A tyrosine on a loop of the target, the phosphatase domain of a bacterial polynucleotide kinase (PNKP) protein, lies between two helices of the 68-residue starting minibinder.

Target: MADIIFDVDGTLMDIEHRRHFVTQRPKDFDSFREHTKFDTRKEDIFAIADALQAQGHRILISTGRMKKEHDITVKQIRDGGIDFERIYMRSDTDYRPDDEVKEGYLEKMRRDGYTPTMAFDDRQRVVDMFRSKGLTVFQVAEGDF

Starting binder: MSAISEEEERKVRAIYRRAQELIAQMKAEGASREELERGASFIADYFRFNEDLDEEDFVAGFDEYLGR

All structures and binding outcomes here are computed, and none is measured. Each trial makes swaps in the parent sequence, the best binder so far. Swapped residues always belong to the binder, and their contact partners to the target.

## Trial 1

Val12 and Tyr16 touch target Pro97, and Tyr65 hydrogen-bonds to Asp30 and Arg33. Do Val12Leu, Tyr16Ala and Tyr65Phe undermine what the parent sequence does well?

Result: Yes, they undermine predicted binding. Phe65 loses the hydrogen bonds, and Ala16 no longer reaches target Tyr95, Arg96 or Pro97. Either loss could matter.

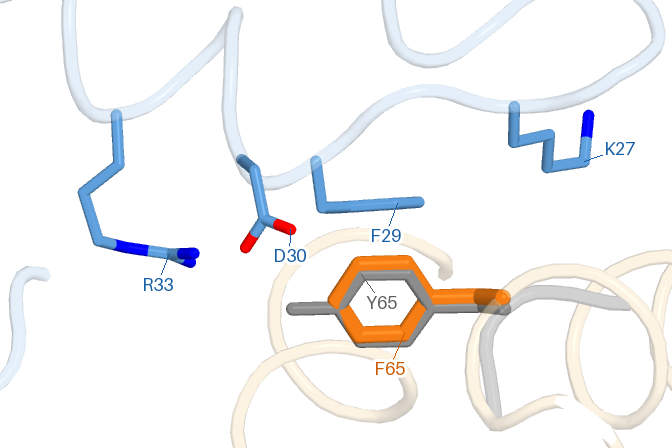
Tyr65Phe near target Asp30 and Arg33, with the old side chain gray, the new orange and target residues blue. Each close-up shows one of several predicted models, with close polar atoms joined by dashes; the discussion ignores those that don't recur across predictions.

## Trial 2

Arg38 pairs with target Asp30, Phe42 touches Lys27 and Phe29, Ile43 touches Tyr95, and Glu51 lacks a steady partner. How does Arg38Pro/Phe42Ile/Ile43Pro/Glu51Thr rank against the parent sequence?

Result: Far below it, with no reliable binding mode predicted. The prolines probably disrupt the binder's second helix.

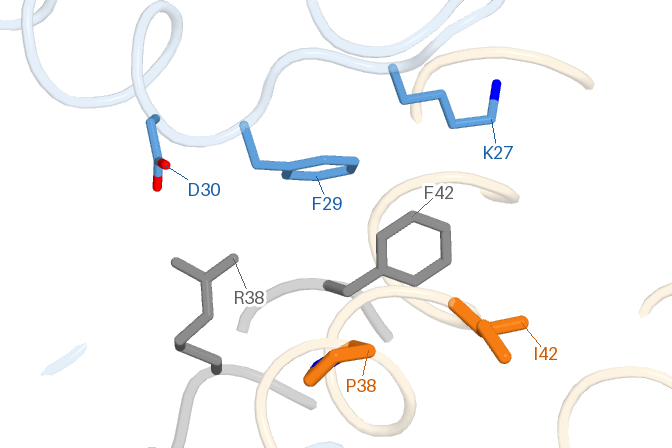
Phe42Ile and Arg38Pro, overlaid on the parent's pose, near target Lys27, Phe29 and Asp30.

## Trial 3

Gln20 and Ala40 touch target Tyr95, while Arg48 forms a salt bridge with Asp9. Is Gln20Ile/Ala40Leu/Arg48Gln a stronger binder?

Result: No, it is predicted to be much weaker. Gln48 hydrogen-bonds to the target backbone but loses the bridge. Binder Ile23 leaves Tyr95, perhaps displaced by the bulkier Leu40.

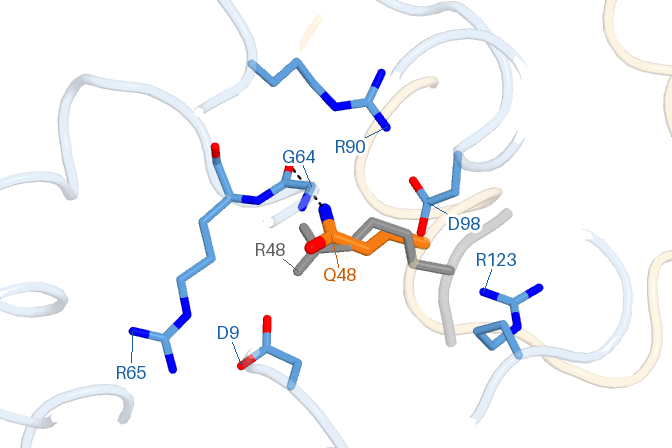
Arg48Gln near target Asp9, Gly64 and Arg65.

## Trial 4

Ile4 touches target Gln124 and Arg125, Ile43 touches Tyr95, and Asp45 pairs with Arg33. Do Ile4Leu, Ile43Met and Asp45Val undermine the interface?

Result: Yes, modelled binding weakens. Val45 gains contact with target Val22 and Phe32, which may not repay the lost salt bridge and Leu4's separation from Gln124.

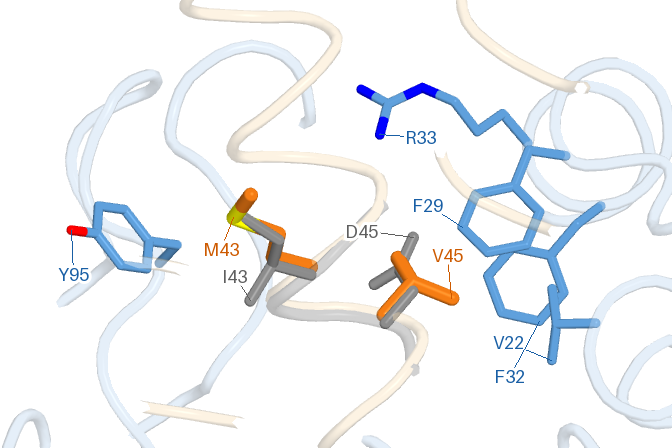
Asp45Val and Ile43Met with target Phe32, Arg33 and Tyr95.

## Trial 5

Ile43 touches target Tyr95, Ala44 touches Arg90, and Phe49 nestles among Asp9, Ile15, Val22 and Phe32. Where does Ile43Leu/Ala44Glu/Phe49Tyr rank?

Result: Far below the parent sequence, with no dependable predicted complex. Glutamate may fit poorly where alanine sat, though no swap is tested alone.

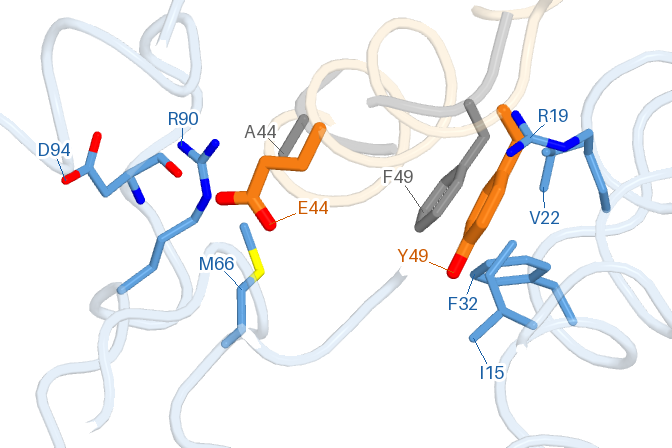
Phe49Tyr and Ala44Glu, overlaid on the parent's pose, near target Phe32 and Arg90.

## Trial 6

Ala19 touches target Tyr95, Phe42 rests against Lys27 and Phe29, and Arg48 pairs with Asp9. Is Ala19Ile/Phe42His/Arg48His stronger than the parent sequence?

Result: No, its expected binding is far weaker. Its placement is too uncertain for contacts to explain why.

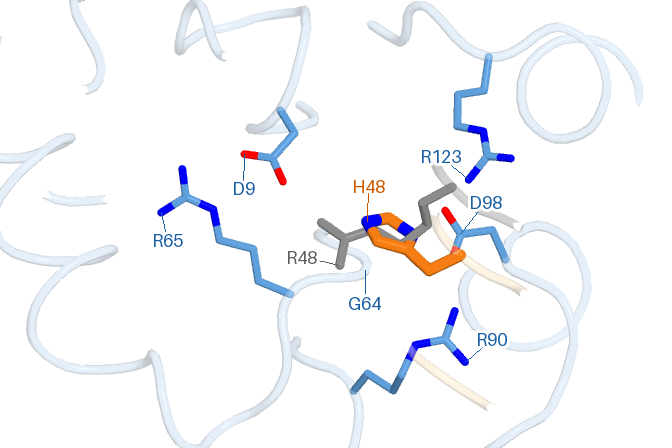
Arg48His near target Asp9, Gly64 and Asp98.

## Trial 7

Ser2 hydrogen-bonds to target Asp128, Arg48 pairs with Asp9 close to Arg65, and Gly61 grazes Lys27. Do Ser2Arg, Arg48Met and Gly61Asp undermine the parent sequence?

Result: No, they build on it, improving predicted binding, and all are carried forward. Arg2's backbone bonds to target Gln124, Met48 lies against Gly64 and Asp98, and Asp61 pairs with Arg25. That new bridge and relief from repulsion by Arg65 may outweigh losing the Asp9 bridge.

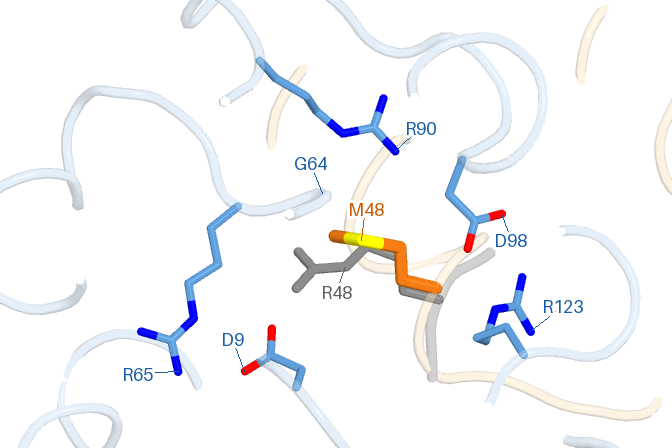
Arg48Met near target Asp9, Gly64, Arg65 and Asp98.

## Trial 8

Arg13 pairs with target Glu100 and Arg38 with Asp30; Gln20 touches Tyr95, and Ser41 hydrogen-bonds to Arg33 and Lys68. How should Arg13Tyr/Gln20Asp/Arg38Gly/Ser41Lys be ranked?

Result: Far below the parent sequence in predicted binding. Asp20 bonds to Tyr95, but both salt bridges vanish, and target Arg33 probably repels Lys41.

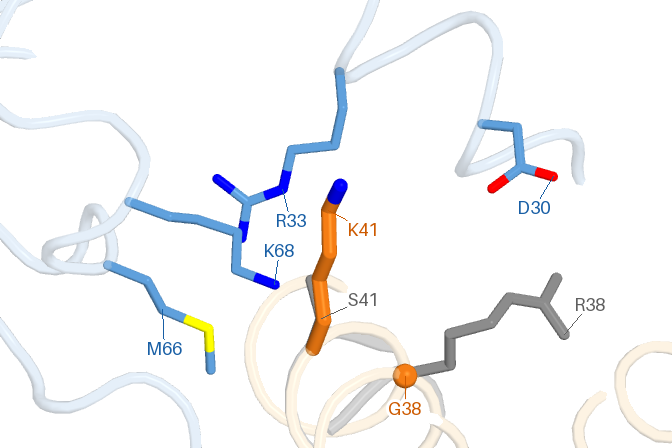
Ser41Lys and Arg38Gly near target Asp30, Arg33 and Lys68.

## Trial 9

Ala3 grazes target Asp128, Val12 and Phe47 touch Pro97, and Ala40 touches Thr93 and Tyr95. Is Ala3Arg/Val12Thr/Ala40Lys/Phe47Leu a stronger binder?

Result: No, it is computed to be roughly equivalent, so the parent sequence stays. Those contacts persist, and Thr12's new hydrogen bond to target Arg125 may offset losses elsewhere.

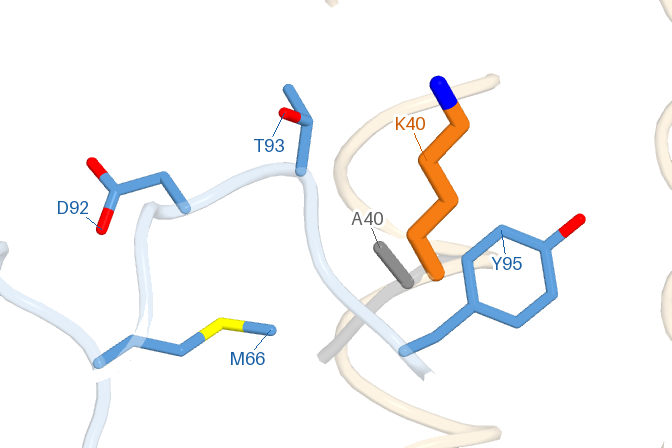
Ala40Lys near target Thr93 and Tyr95.

## Trial 10

Tyr16, Gln20 and Ala40 surround target Tyr95, and Ala44 touches Arg90. Do Tyr16Phe, Gln20Leu, Ala40Phe and Ala44Lys undermine this arrangement?

Result: Yes, predicted binding falls sharply, and no clear pose emerges. Larger side chains replacing both alanines may crowd the interface.

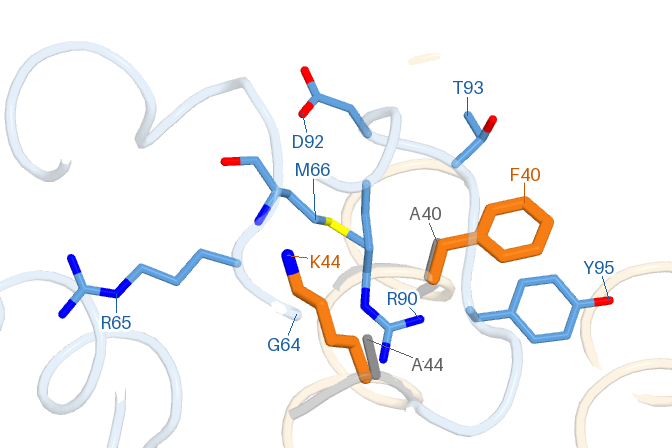
Ala44Lys and Ala40Phe, overlaid on the parent's pose, near target Arg90 and Tyr95.

## Trial 11

Glu9 pairs with target Arg125, Met48 touches Gly64 and Asp98, and Phe49 fills the pocket by Ile15 and Phe32. Where does Glu9Leu/Met48Leu/Phe49Pro rank?

Result: Predictions put it far below the parent sequence. Leu9 loses the bridge, Leu48 shifts to Phe32, and Pro49 touches only Val22 and Thr23, probably leaving the pocket underfilled.

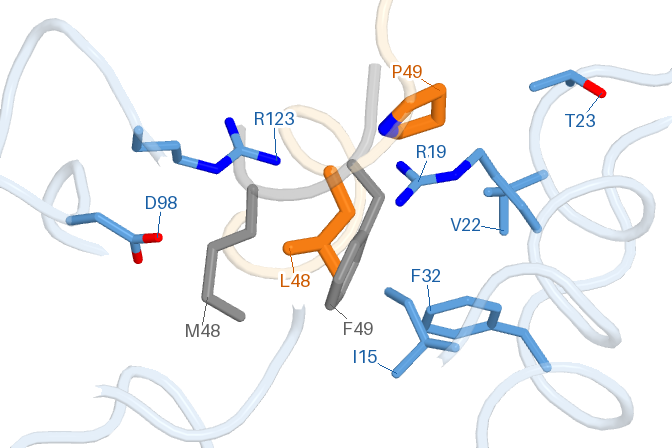
Phe49Pro and Met48Leu near target Ile15, Val22 and Phe32.

## Trial 12

Tyr16 covers target Tyr95 through Pro97, Phe42 touches Phe29, and Phe47 touches Pro97 while its backbone bonds to Arg123. Is Tyr16Leu/Phe42Tyr/Phe47Ile stronger?

Result: No, modelled binding is much weaker. Tyr42 keeps its contact, but Leu16 loses Arg96, Ile47 loses the backbone bond, and the binder shifts. Isoleucine's branching near the backbone may fit poorly here.

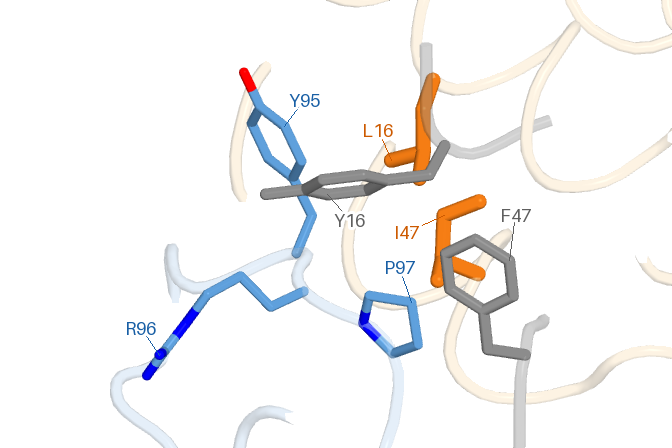
Tyr16Leu and Phe47Ile near target Tyr95, Arg96 and Pro97.

## Trial 13

Met1 and Ala3 graze target Gln124, Glu37 sits by the like-charged Asp92, and Glu51 has no lasting contact. Do Met1Leu, Ala3His, Glu37Asn and Glu51Val undermine the parent sequence?

Result: Yes, expected affinity drops. Leu1, His3 and Val51 gain packing, while binder Asn50 loses its bond to target Lys27. The contacts offer no clear explanation.

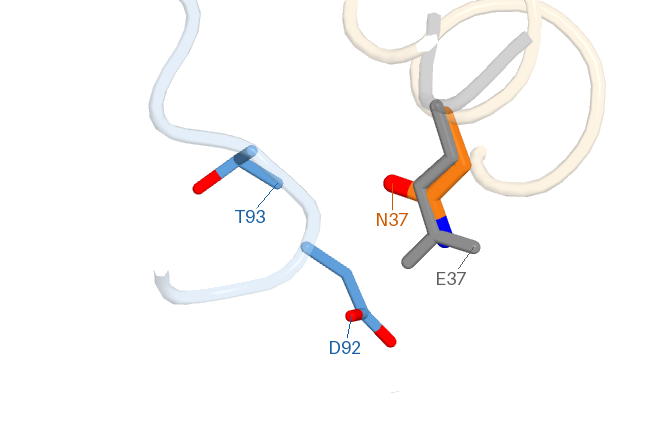
Glu37Asn near target Asp92 and Thr93.

## Trial 14

Ser41 and Tyr65 hydrogen-bond to target Arg33, Phe47 touches Pro97, and Phe49 sits beside Asp9. How does Ser41Gly/Phe47Leu/Phe49Tyr/Tyr65Phe rank?

Result: Above the parent sequence in predicted binding, so all these swaps are kept. The Arg33 bonds go, but Leu47 retains the backbone bond to Arg123, and Tyr49 hydrogen-bonds to Asp9. Tyrosine plausibly suits a greasy pocket containing an acid, though its share of the gain is unknown and it also featured in trial 5's decline.

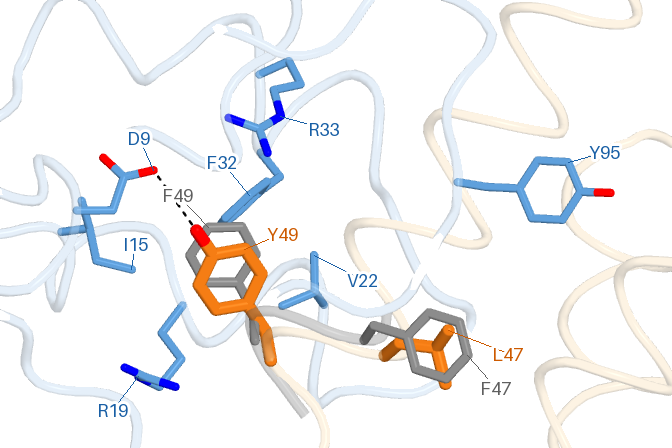
Phe49Tyr and Phe47Leu with target Asp9, Ile15, Phe32 and Tyr95.

## Trial 15

Glu9 pairs with target Arg125, and Phe42 touches Lys27 and Phe29; binder Arg33 and Glu64 graze Thr93 and Pro26, respectively. Is Glu9Phe/Arg33Gly/Phe42Gln/Glu64Phe stronger?

Result: No, it is predicted to be far weaker and cannot be placed reliably. Removing Glu9's charge and Phe42's ring may both contribute.

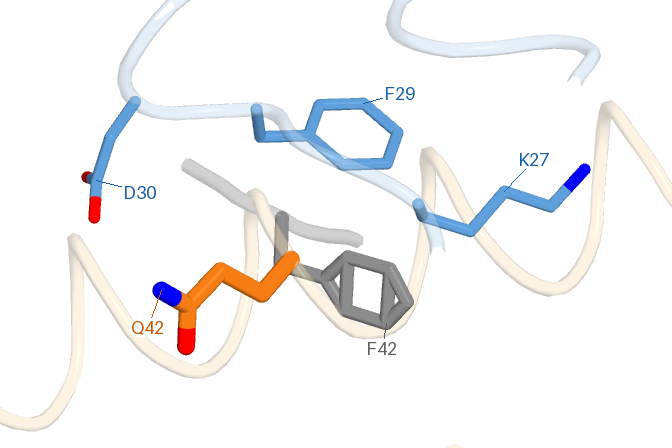
Phe42Gln, overlaid on the parent's pose, near target Lys27 and Phe29.

## Trial 16

Tyr16 covers target Tyr95, Tyr49 bonds to Asp9, Glu64 grazes Pro26, and Phe65 touches Phe29 and Asp30. Do Tyr16Glu, Tyr49Phe, Glu64Asp and Phe65Leu undermine binding?

Result: Yes, severely, by prediction. Glu16 pairs with Arg125 but abandons Tyr95, Phe49 loses the Asp9 bond, and Leu65 falls out of contact. These losses probably add up.

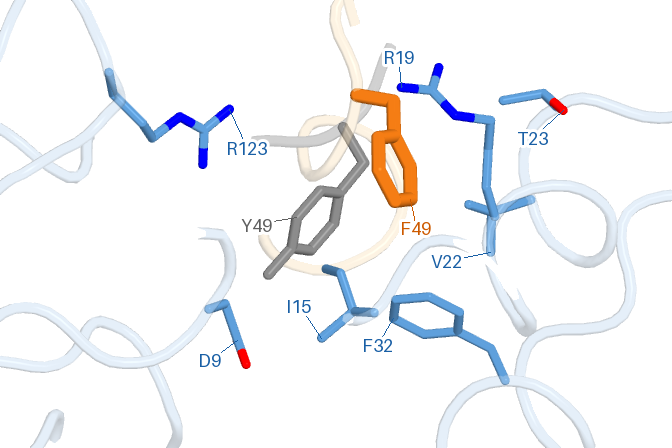
Tyr49Phe near target Asp9, Ile15 and Phe32.

## Trial 17

Glu9 pairs with target Arg125, Tyr46 touches Lys27 and Phe29, and Tyr49 fills the pocket. Where does Glu9Asp/Tyr46Trp/Tyr49Ser rank?

Result: Below the parent sequence in computed affinity. The first two swaps preserve their contacts, but Ser49 reaches only Val22, suggesting that the emptied pocket is costly.

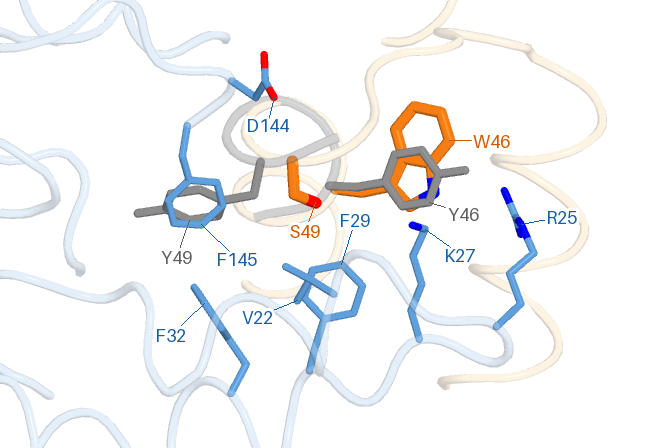
Tyr49Ser and Tyr46Trp near target Val22, Lys27, Phe29 and Phe32.

## Trial 18

Phe42 touches target Phe29, Ile43 touches Tyr95, Asp45 pairs with Arg33, and Met48 meets Gly64, Asp98 and Arg123. Is Phe42Gly/Ile43Val/Asp45Ala/Met48Gly stronger?

Result: No, it is modelled as weaker. Val43 still touches Tyr95, but Ala45 loses the bridge. The glycines surrender most packing and may loosen the helix.

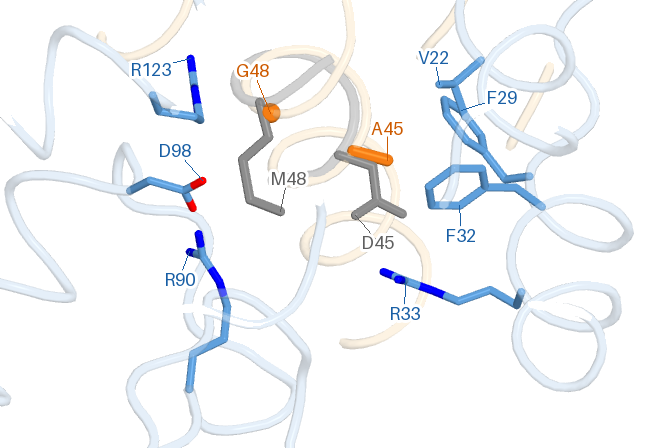
Met48Gly and Asp45Ala near target Arg33, Asp98 and Arg123.

## Trial 19

Met1 touches target Arg131 and Gln139, Glu9 pairs with Arg125, Asp45 pairs with Arg33, and Phe65 touches Phe29. Do Met1Asn, Glu9Gln, Asp45Tyr and Phe65Lys undermine the parent sequence?

Result: Yes, predicted binding declines. Tyr45 bonds to target Glu69 and Lys65 pairs with Asp30, apparently too little to replace both original bridges and the binder's lost N-terminal contacts.

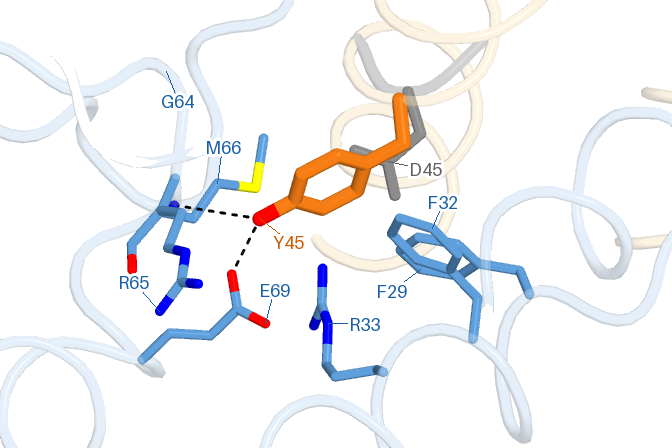
Asp45Tyr near target Phe29, Arg33 and Glu69.

## What does this target want?

The best design overall comes from trial 14 and carries Ser2Arg, Ser41Gly, Phe47Leu, Arg48Met, Phe49Tyr, Gly61Asp and Tyr65Phe.

Final binder: MRAISEEEERKVRAIYRRAQELIAQMKAEGASREELERGAGFIADYLMYNEDLDEEDFVADFDEFLGR

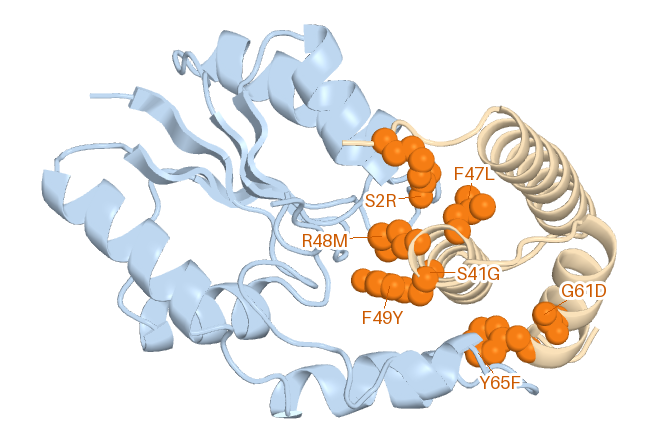
The final complex, with the target pale blue, the binder pale orange and side chains that differ from the start as orange spheres.

Because swaps come in groups, individual preferences are inferences. The predictions favor an intact second helix, with Tyr49 packed among target Ile15, Val22 and Phe32 and bonded to Asp9. Beside it they favor flexible, uncharged Met48, and leucine or phenylalanine at 47.

They also favor enclosing target Tyr95 with binder Tyr16, Ile43 and a small Ala44, and covering target Phe29 with aromatic rings at binder positions 42, 46 and 65. Acids at binder positions 9, 45 and 61 complement target Arg125, Arg33 and Arg25, while binder Arg38 meets target Asp30.

The predictions disfavor prolines in the second helix, large charged residues at 44, removing the rings at 16, 42 or 49, and giving up those outer salt bridges.